# A minibinder against a Chloroflexota YCII-related protein

The starting design is a 69-residue minibinder that lays four strands and their loops against its target, a YCII-related domain-containing protein from Chloroflexota.

Target: MDIKAFLDRVPTPSSADMASRRQFARRYTLVFLRKGLASRDDETRNERLQLEHLQHLTKLQLVGKLLLNGPTLVDHDILGVSVYAAELEEARAMAEADPKVRAGYLTVEAIPWMAVPSDTNSG

Starting design: SLEEFARRQAERLARELARYFSNASVAAIRMLEGVAFIKIRYTTSRGKEKILVFSYDEDGELVNIDRVK

Modelled complex:
Amino acid sequence: MDIKAFLDRVPTPSSADMASRRQFARRYTLVFLRKGLASRDDETRNERLQLEHLQHLTKLQLVGKLLLNGPTLVDHDILGVSVYAAELEEARAMAEADPKVRAGYLTVEAIPWMAVPSDTNSG
Amino acid sequence: SLEEFARRQAERLARELARYFSNASVAAIRMLEGVAFIKIRYTTSRGKEKILVFSYDEDGELVNIDRVK
């Protein structure tokens, strides 16, 4: 795709268009998950921890603390990125309670993050 | 069944990833406590192998994606 040609076809936003996208800024915590040092030679343990990790994430999603979680797809040492609706120390504690983190399969880096949410099409 | 769904879904995921990455294929399918874990391997443009785990609940809904390699 020719990105410049694509962008030139998109109409330039008006001042009103740009103003309508202003939303309240909200505070979040970003968590970056990286590969930890634990051995992965025990496949039974790997499979059990994968389930426990899913259960941990689901619990946090159901209570509204974990808003987004997903993998990076390319060559990056960050394996996954999470967005928490929680302040830094609470989010760090939640991420560090993850059984894969506690077992040394993952490490956590948590940083405060501020963003203006966008309305996106759901479909 | 969840097992039959997971087998078909794994092949679909591998085909979808093959549109963007080399050597996309099903690495493993596991069922544990009503969850289907589908591992898909692929190779990046730099020649590095990656592995994703897609997790589906008993209703066939995707509930998580992780990269494990």
């Amino acid at each position: 795709m020719d990105i410049k040609a694509f962008l030139d076809r998109v109409p330039t936003p008006s001042s009103a268009d740009m103003a309508s996208r202003r939303q309240f800024a909200r505070r979040y915590t970003l968590v970056f998950l990286r590969k930890g040092l634990a051995s992965r030679d025990d496949e039974t343990r790997n499979e059990r921890l994968q389930l426990e990790h899913l259960q941990h994430l689901t619990k946090l999603q159901l209570v509204g603390k974990l808003l987004l979680n997903g993998p990076t797809l390319v060559d990056h040492d960050i394996l996954g990125v999470s967005v928490y609706a929680a302040e830094l120390e609470e989010a760090r504690a939640m991420a560090e309670a993850d059984p894969k983190v506690r077992a040394g399969y993952l490490t956590v880096e948590a940083i405060p993050w501020m963003a203006v949410p966008s309305d996106t099409n759901s479909g | 069944s969840l097992e039959e769904f997971a087998r078909r879904q794994a092949e679909r995921l591998a085909r979808e990833l093959a549109r963007y990455f080399s050597n996309a294929s099903v690495a493993a399918i596991r069922m544990l406590e009503g969850v289907a874990f589908i591992k898909i391997r692929y190779t990046t443009s730099r020649g590095k192998e990656k592995i994703l785990v897609f997790s589906y609940d008993e209703d066939g809904e995707l509930v998580n994606i992780d990269r494990v390699k």

The binder covers a target helix bearing E47, Q50, L51, H53 and L54, a strand bearing N69 and P71, and the loop from T72 to H76. All structures here are models, so every effect on binding is a prediction rather than a measurement. Each mutant is built from and compared with the template, the best design so far. Substitutions are always in the binder.

## 1. F37A and N64D

What happens with F37A in strand 2 and N64D in strand 4?

Computed binding goes down sharply, and the mutant cannot be placed reliably. In the template, F37 covers the target's Q50, L51 and L54, while N64 touches L54 and hydrogen-bonds to N69. Losing the ring probably leaves a gap, and aspartate lacks the amide's hydrogen-bond donor. Either could matter.

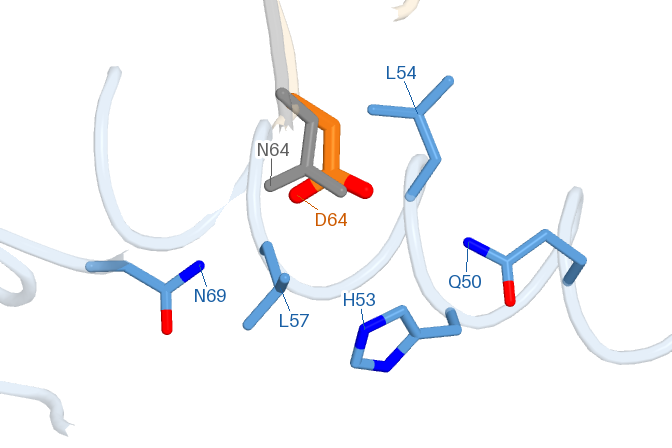
N64D near the target's Q50, H53, L54 and N69, with the old side chain gray, the new one orange and target residues blue. Throughout, dashed lines are the polar contacts of just the one model drawn; the text goes by what most predictions agree on, which may be fewer bonds.

## 2. L32K and K50Y

How does the design respond to L32K in strand 1 and K50Y in strand 3?

It scores below the template. K32 still rests on the target's L51, though it brings charge to a nonpolar contact. Y50 trades a salt bridge with the target's D75 for hydrogen bonds to its side chain and backbone, and also touches V74. Meanwhile, the binder's R67 loses its bond to the T72 backbone, which may offset those gains.

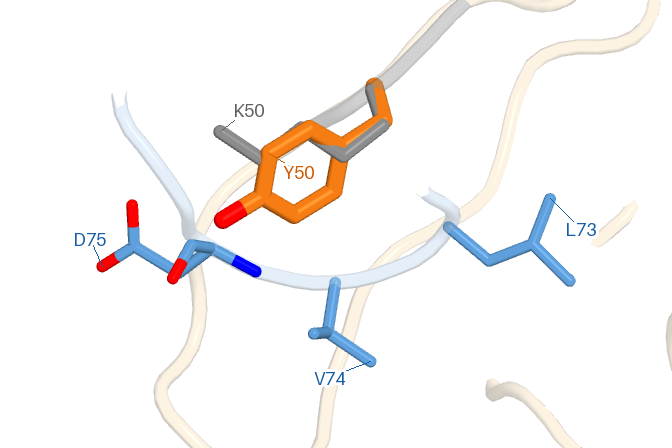
K50Y beside the target's L73, V74 and D75.

## 3. F37R and K69H

What follows from F37R together with K69H at the binder's C-terminus?

The mutant underperforms badly in silico, with no dependable binding geometry. K69 only grazes the target's L79 in the template, so the likelier cause is F37R, which puts a charge where a ring meets two target leucines.

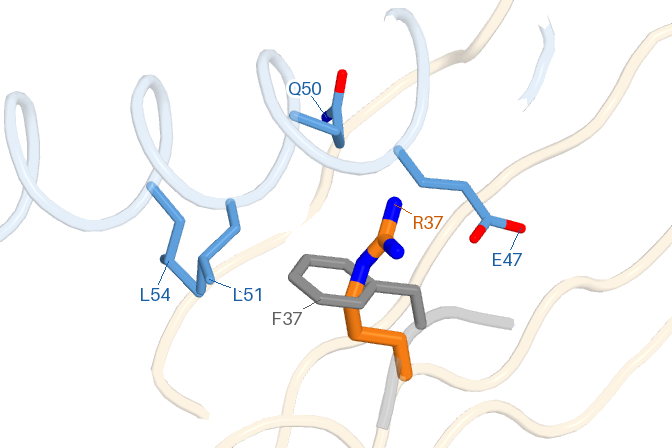
F37R facing the target's E47, Q50, L51 and L54.

## 4. R46Y and R67L

What is the effect of R46Y in a loop and R67L in strand 4?

Computed binding drops steeply, and the placement becomes uncertain. The template's R46 leans on the target's D75. R67 does more, hydrogen-bonding to the backbone of T72, V74 and H76 and to the T72 side chain, while touching L79. A leucine side chain can make none of those bonds, a plausible reason for the drop.

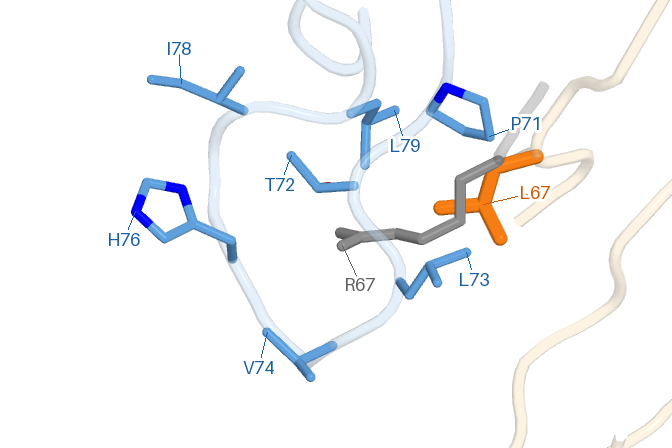
R67L by the target's T72, V74, H76 and L79.

## 5. L32H, E33M and R46W

How do L32H, the adjacent loop substitution E33M, and R46W fare together?

They score far below the template and yield no trustworthy complex. L32 and E33 both lie against the target's L51 in the template. Histidine may suit that nonpolar surface less than leucine, and tryptophan offers the target's D75 no positive charge, but the effects cannot be separated.

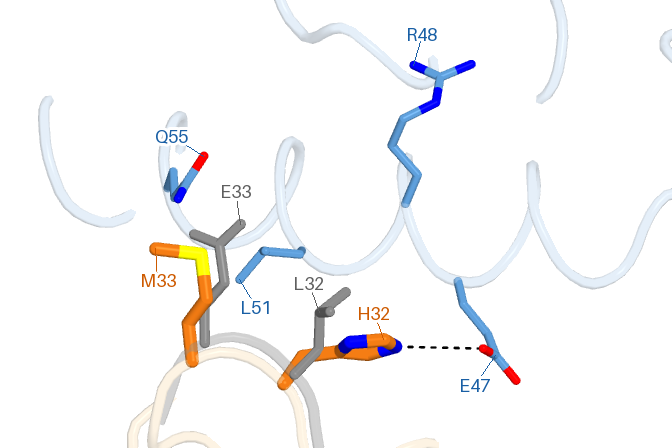
L32H and E33M near the target's E47, R48, L51 and Q55.

## 6. R46F and V53A

What does R46F do when paired with V53A in strand 3?

The mutant falls far behind in silico. F46 only brushes the target's D75, and A53 hardly reaches Q50, against which valine sits snugly. Loosening two separate parts of the interface may explain the large loss.

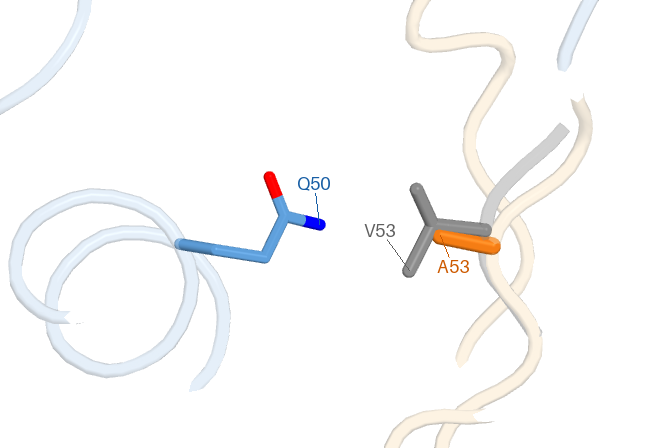
V53A opposite the target's Q50.

## 7. F21I, L52E and R67N

Where do F21I in a loop, L52E in strand 3 and R67N leave the design?

It scores well below the template, and its position is unresolved. The template's F21 is marginal, skimming the target's L73, but L52 nestles against P71 and L73. Glutamate brings charge to that hydrophobic patch, and asparagine is probably too short to reproduce R67's bonds to the target loop.

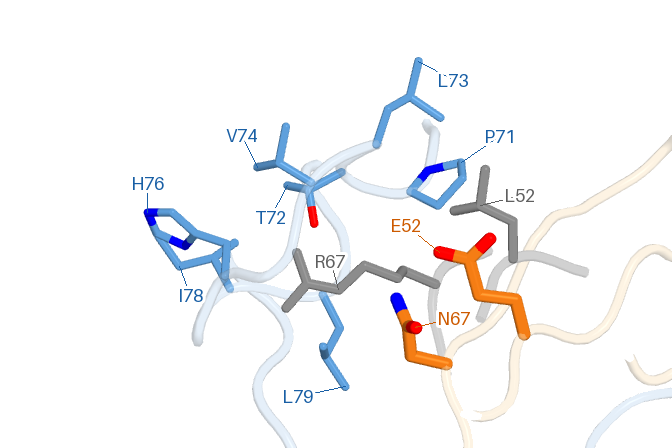
R67N and L52E along the target's P71 to H76.

## 8. V35I, T44N and R46Y

What comes of V35I and T44N, both in strand 2, plus R46Y?

Computed binding goes down a long way. I35 keeps valine's contact with the target's L54. N44, however, loses threonine's hydrogen bond to D75 and most of its contact with V74 and D75, while Y46 scarcely meets D75. The looser hold on this loop seems to outweigh a new bond from the binder's R67 to the target's I78 backbone.

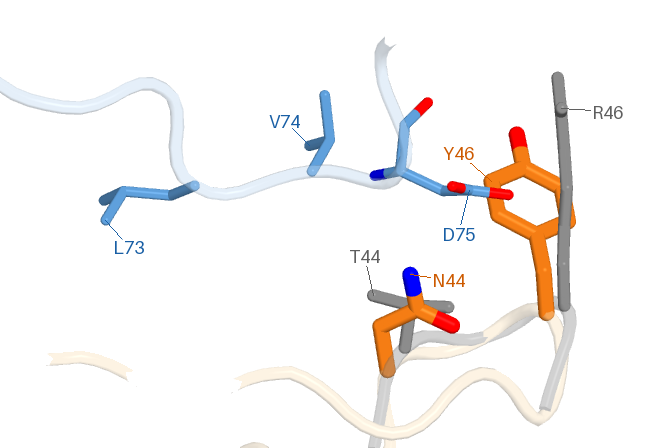
T44N and R46Y beside the target's L73, V74 and D75.

## 9. L52M, N64W and D66T

How does L52M combine with N64W and D66T in strand 4?

The combination underperforms heavily in silico, with no credible docking. Methionine preserves L52's hydrophobic character, so the other substitutions look more suspect. Bulky tryptophan is unlikely to reproduce N64's bond to the target's N69, and threonine may not reach Q50 and H53, both hydrogen-bond partners of D66.

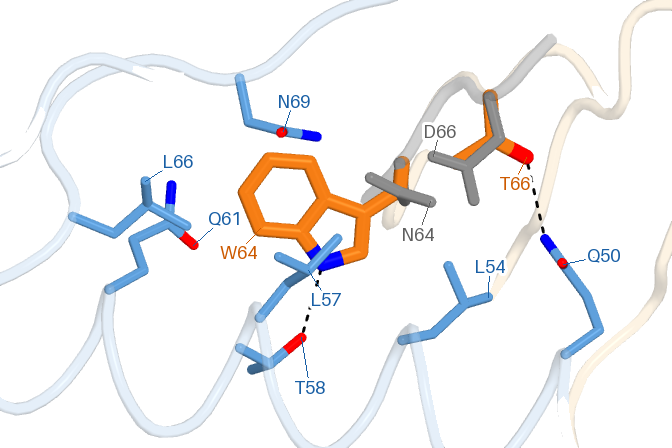
N64W and D66T near the target's Q50, L54, L57 and N69.

## 10. L32T and V68I

What results from L32T with V68I in the C-terminal tail?

The mutant scores below the template. The shorter T32 largely withdraws from the target's L51. I68 stays peripheral, adding a faint touch of R40 to valine's equally faint contacts with Q50 and K100. Reduced cover of L51 is the likelier cost.

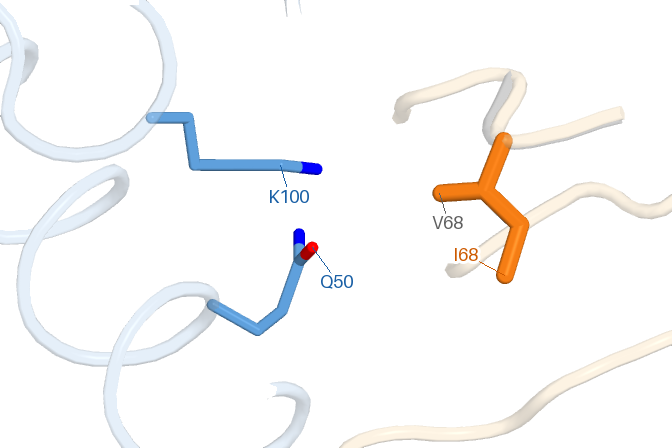
V68I near the target's Q50 and K100.

## 11. E33D and R46H

How do the loop substitutions E33D and R46H compare with the template?

Computed binding goes down. D33 keeps the charge and the contact with the target's L51, whereas H46 lets go of D75. That lost contact may contribute, though the shorter acid could too.

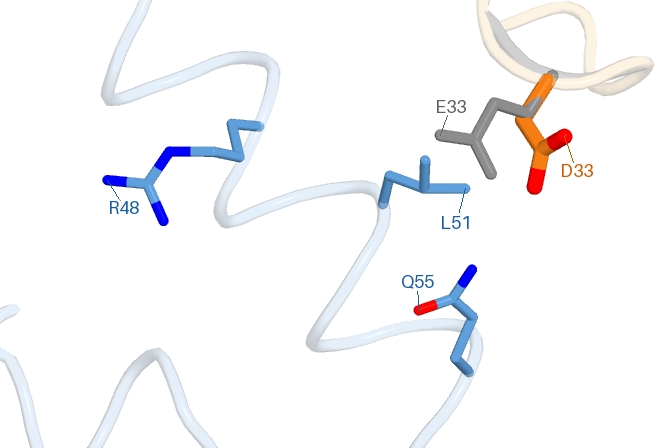
E33D near the target's R48, L51 and Q55.

## 12. T44I and R67W

What happens when T44I accompanies R67W?

The pair scores far below the template. W67 lies against the target's K35, R40, L79 and L106 but forfeits arginine's hydrogen bonds. I44 touches D75 without bonding to it and leaves V74. The binder's K50 abandons D75 for the backbone of T72 and V74, and its L52 loses L73. The new contacts apparently cannot replace the original hold on the loop.

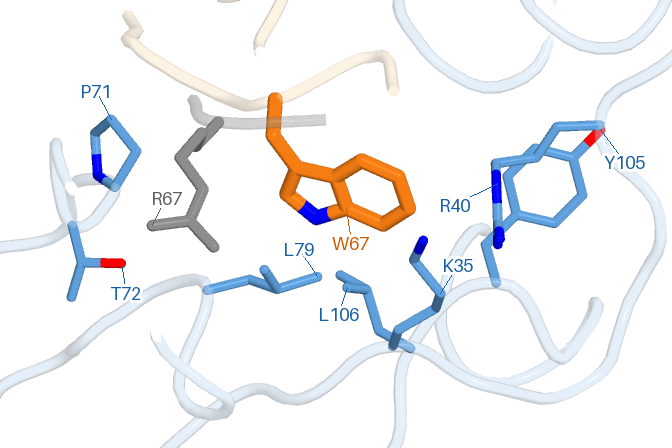
R67W among the target's K35, R40, L79 and L106.

## 13. R46W and R67V

How does R46W fare alongside R67V?

Computed binding falls sharply, and the models give no firm placement. Valine's side chain cannot donate R67's hydrogen bonds to the target loop, and tryptophan removes a positive charge beside the target's D75. The result fits the other R67 replacements, though none is tested alone.

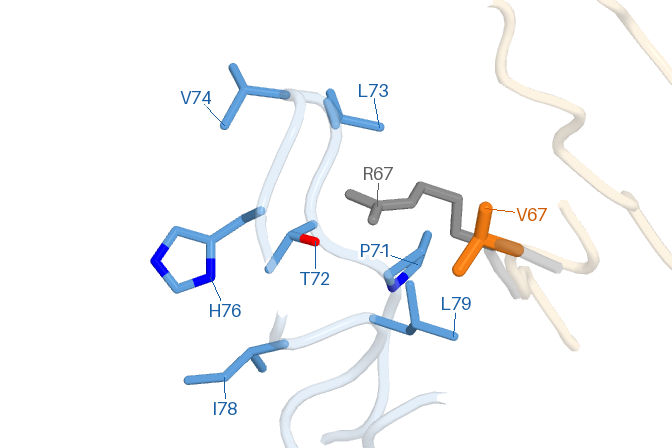
R67V by the target's T72, V74, H76 and L79.

## 14. Q9R and V63L

What do Q9R in helix 1 and V63L in strand 4 bring?

This mutant outperforms the template in silico and replaces it, so both substitutions carry forward. Position 9 stays clear of the interface before and after. L63, like valine, meets the target's L54, and its longer side chain may fit more closely. An indirect effect of R9 remains possible.

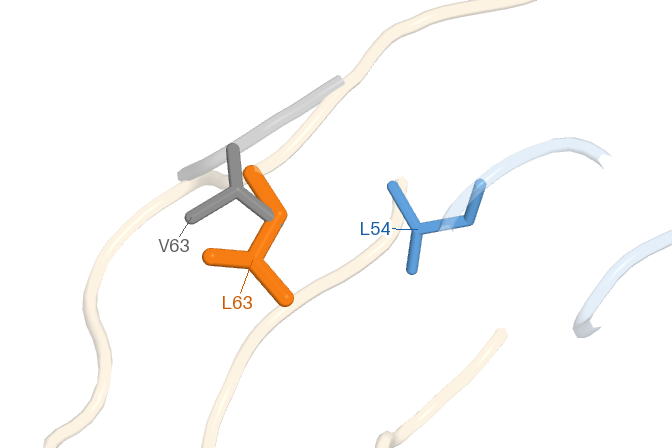
V63L against the target's L54.

## 15. F37V, R46V and L63Y

What is the outcome of F37V, R46V and L63Y?

The mutant scores far below the new template, without a reliable bound arrangement. Valine at 37 stays hydrophobic but probably cannot span the target's Q50, L51 and L54. Tyrosine at 63 may crowd L54, and valine at 46 offers D75 no charge.

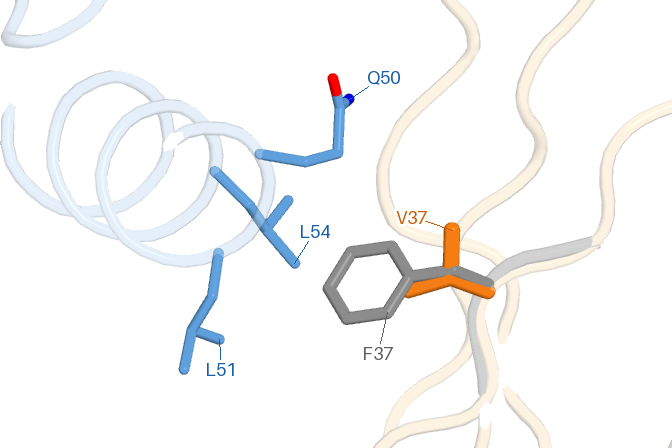
F37V laid onto the earlier design's pose, by the target's Q50, L51 and L54.

## 16. A14R, K50I and K69D

How does the design respond to A14R in helix 1, K50I and K69D?

Computed binding goes up, and all three substitutions enter the template. Position 14 remains off the interface. I50 gives up the salt bridge to the target's D75 and only skims L73, V74 and D75, while D69 grazes K35 as well as L79. The binder's F21 shifts from L73 to V74, and its Y42 stops packing against L73. These contacts do not clearly explain the gain, but the salt bridge appears dispensable here.

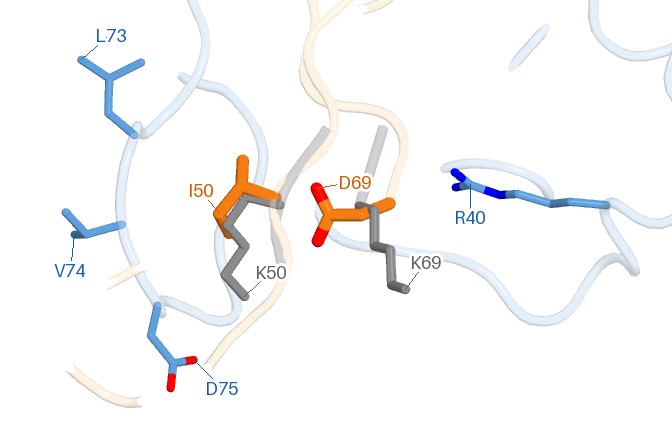
K50I and K69D with the target's R40, L73, V74 and D75.

## What the target wants from a binder

The best design carries Q9R, A14R, K50I, V63L and K69D. It scores far above the start, and its interface is modeled with confidence.

Final design: SLEEFARRRAERLRRELARYFSNASVAAIRMLEGVAFIKIRYTTSRGKEIILVFSYDEDGELLNIDRVD

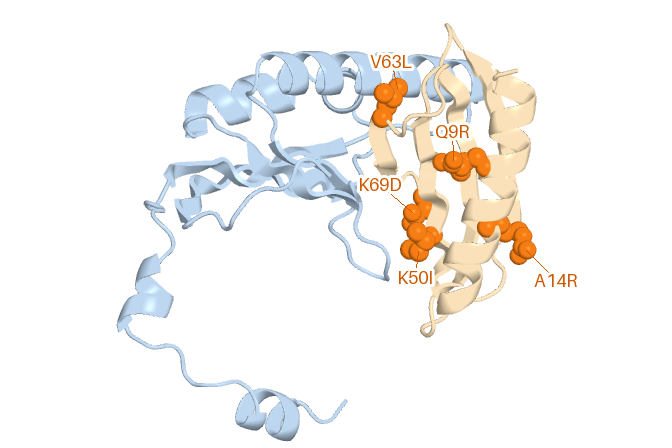
The final complex, with the target pale blue, the binder pale orange and side chains that differ from the start as orange spheres.

Because substitutions always come in groups, these preferences are inferences. The predictions favor hydrophobic cover for the target's L51 and L54, from an aromatic F37 and aliphatic L32, V35 and L63. The binder's V53 rests against Q50, and its L52 and I65 against P71.

Around that core, the models favor precise polar partners: R67 for the target's T72, V74 and H76, Y42 for the L73 backbone, D66 for Q50 and H53, and N64 for N69. In the final model, the binder's R30, E33 and K39 form salt bridges with the target's E47, R48 and E43, respectively.

The predictions argue against shrinking F37 or V53, adding charge or polarity at binder positions 32, 37 or 52, and replacing R67. T44 and R46 are also best retained, since every mutant altering them scores lower, although R46 is not among the final model's main contacts. Lysine at binder position 50 appears optional.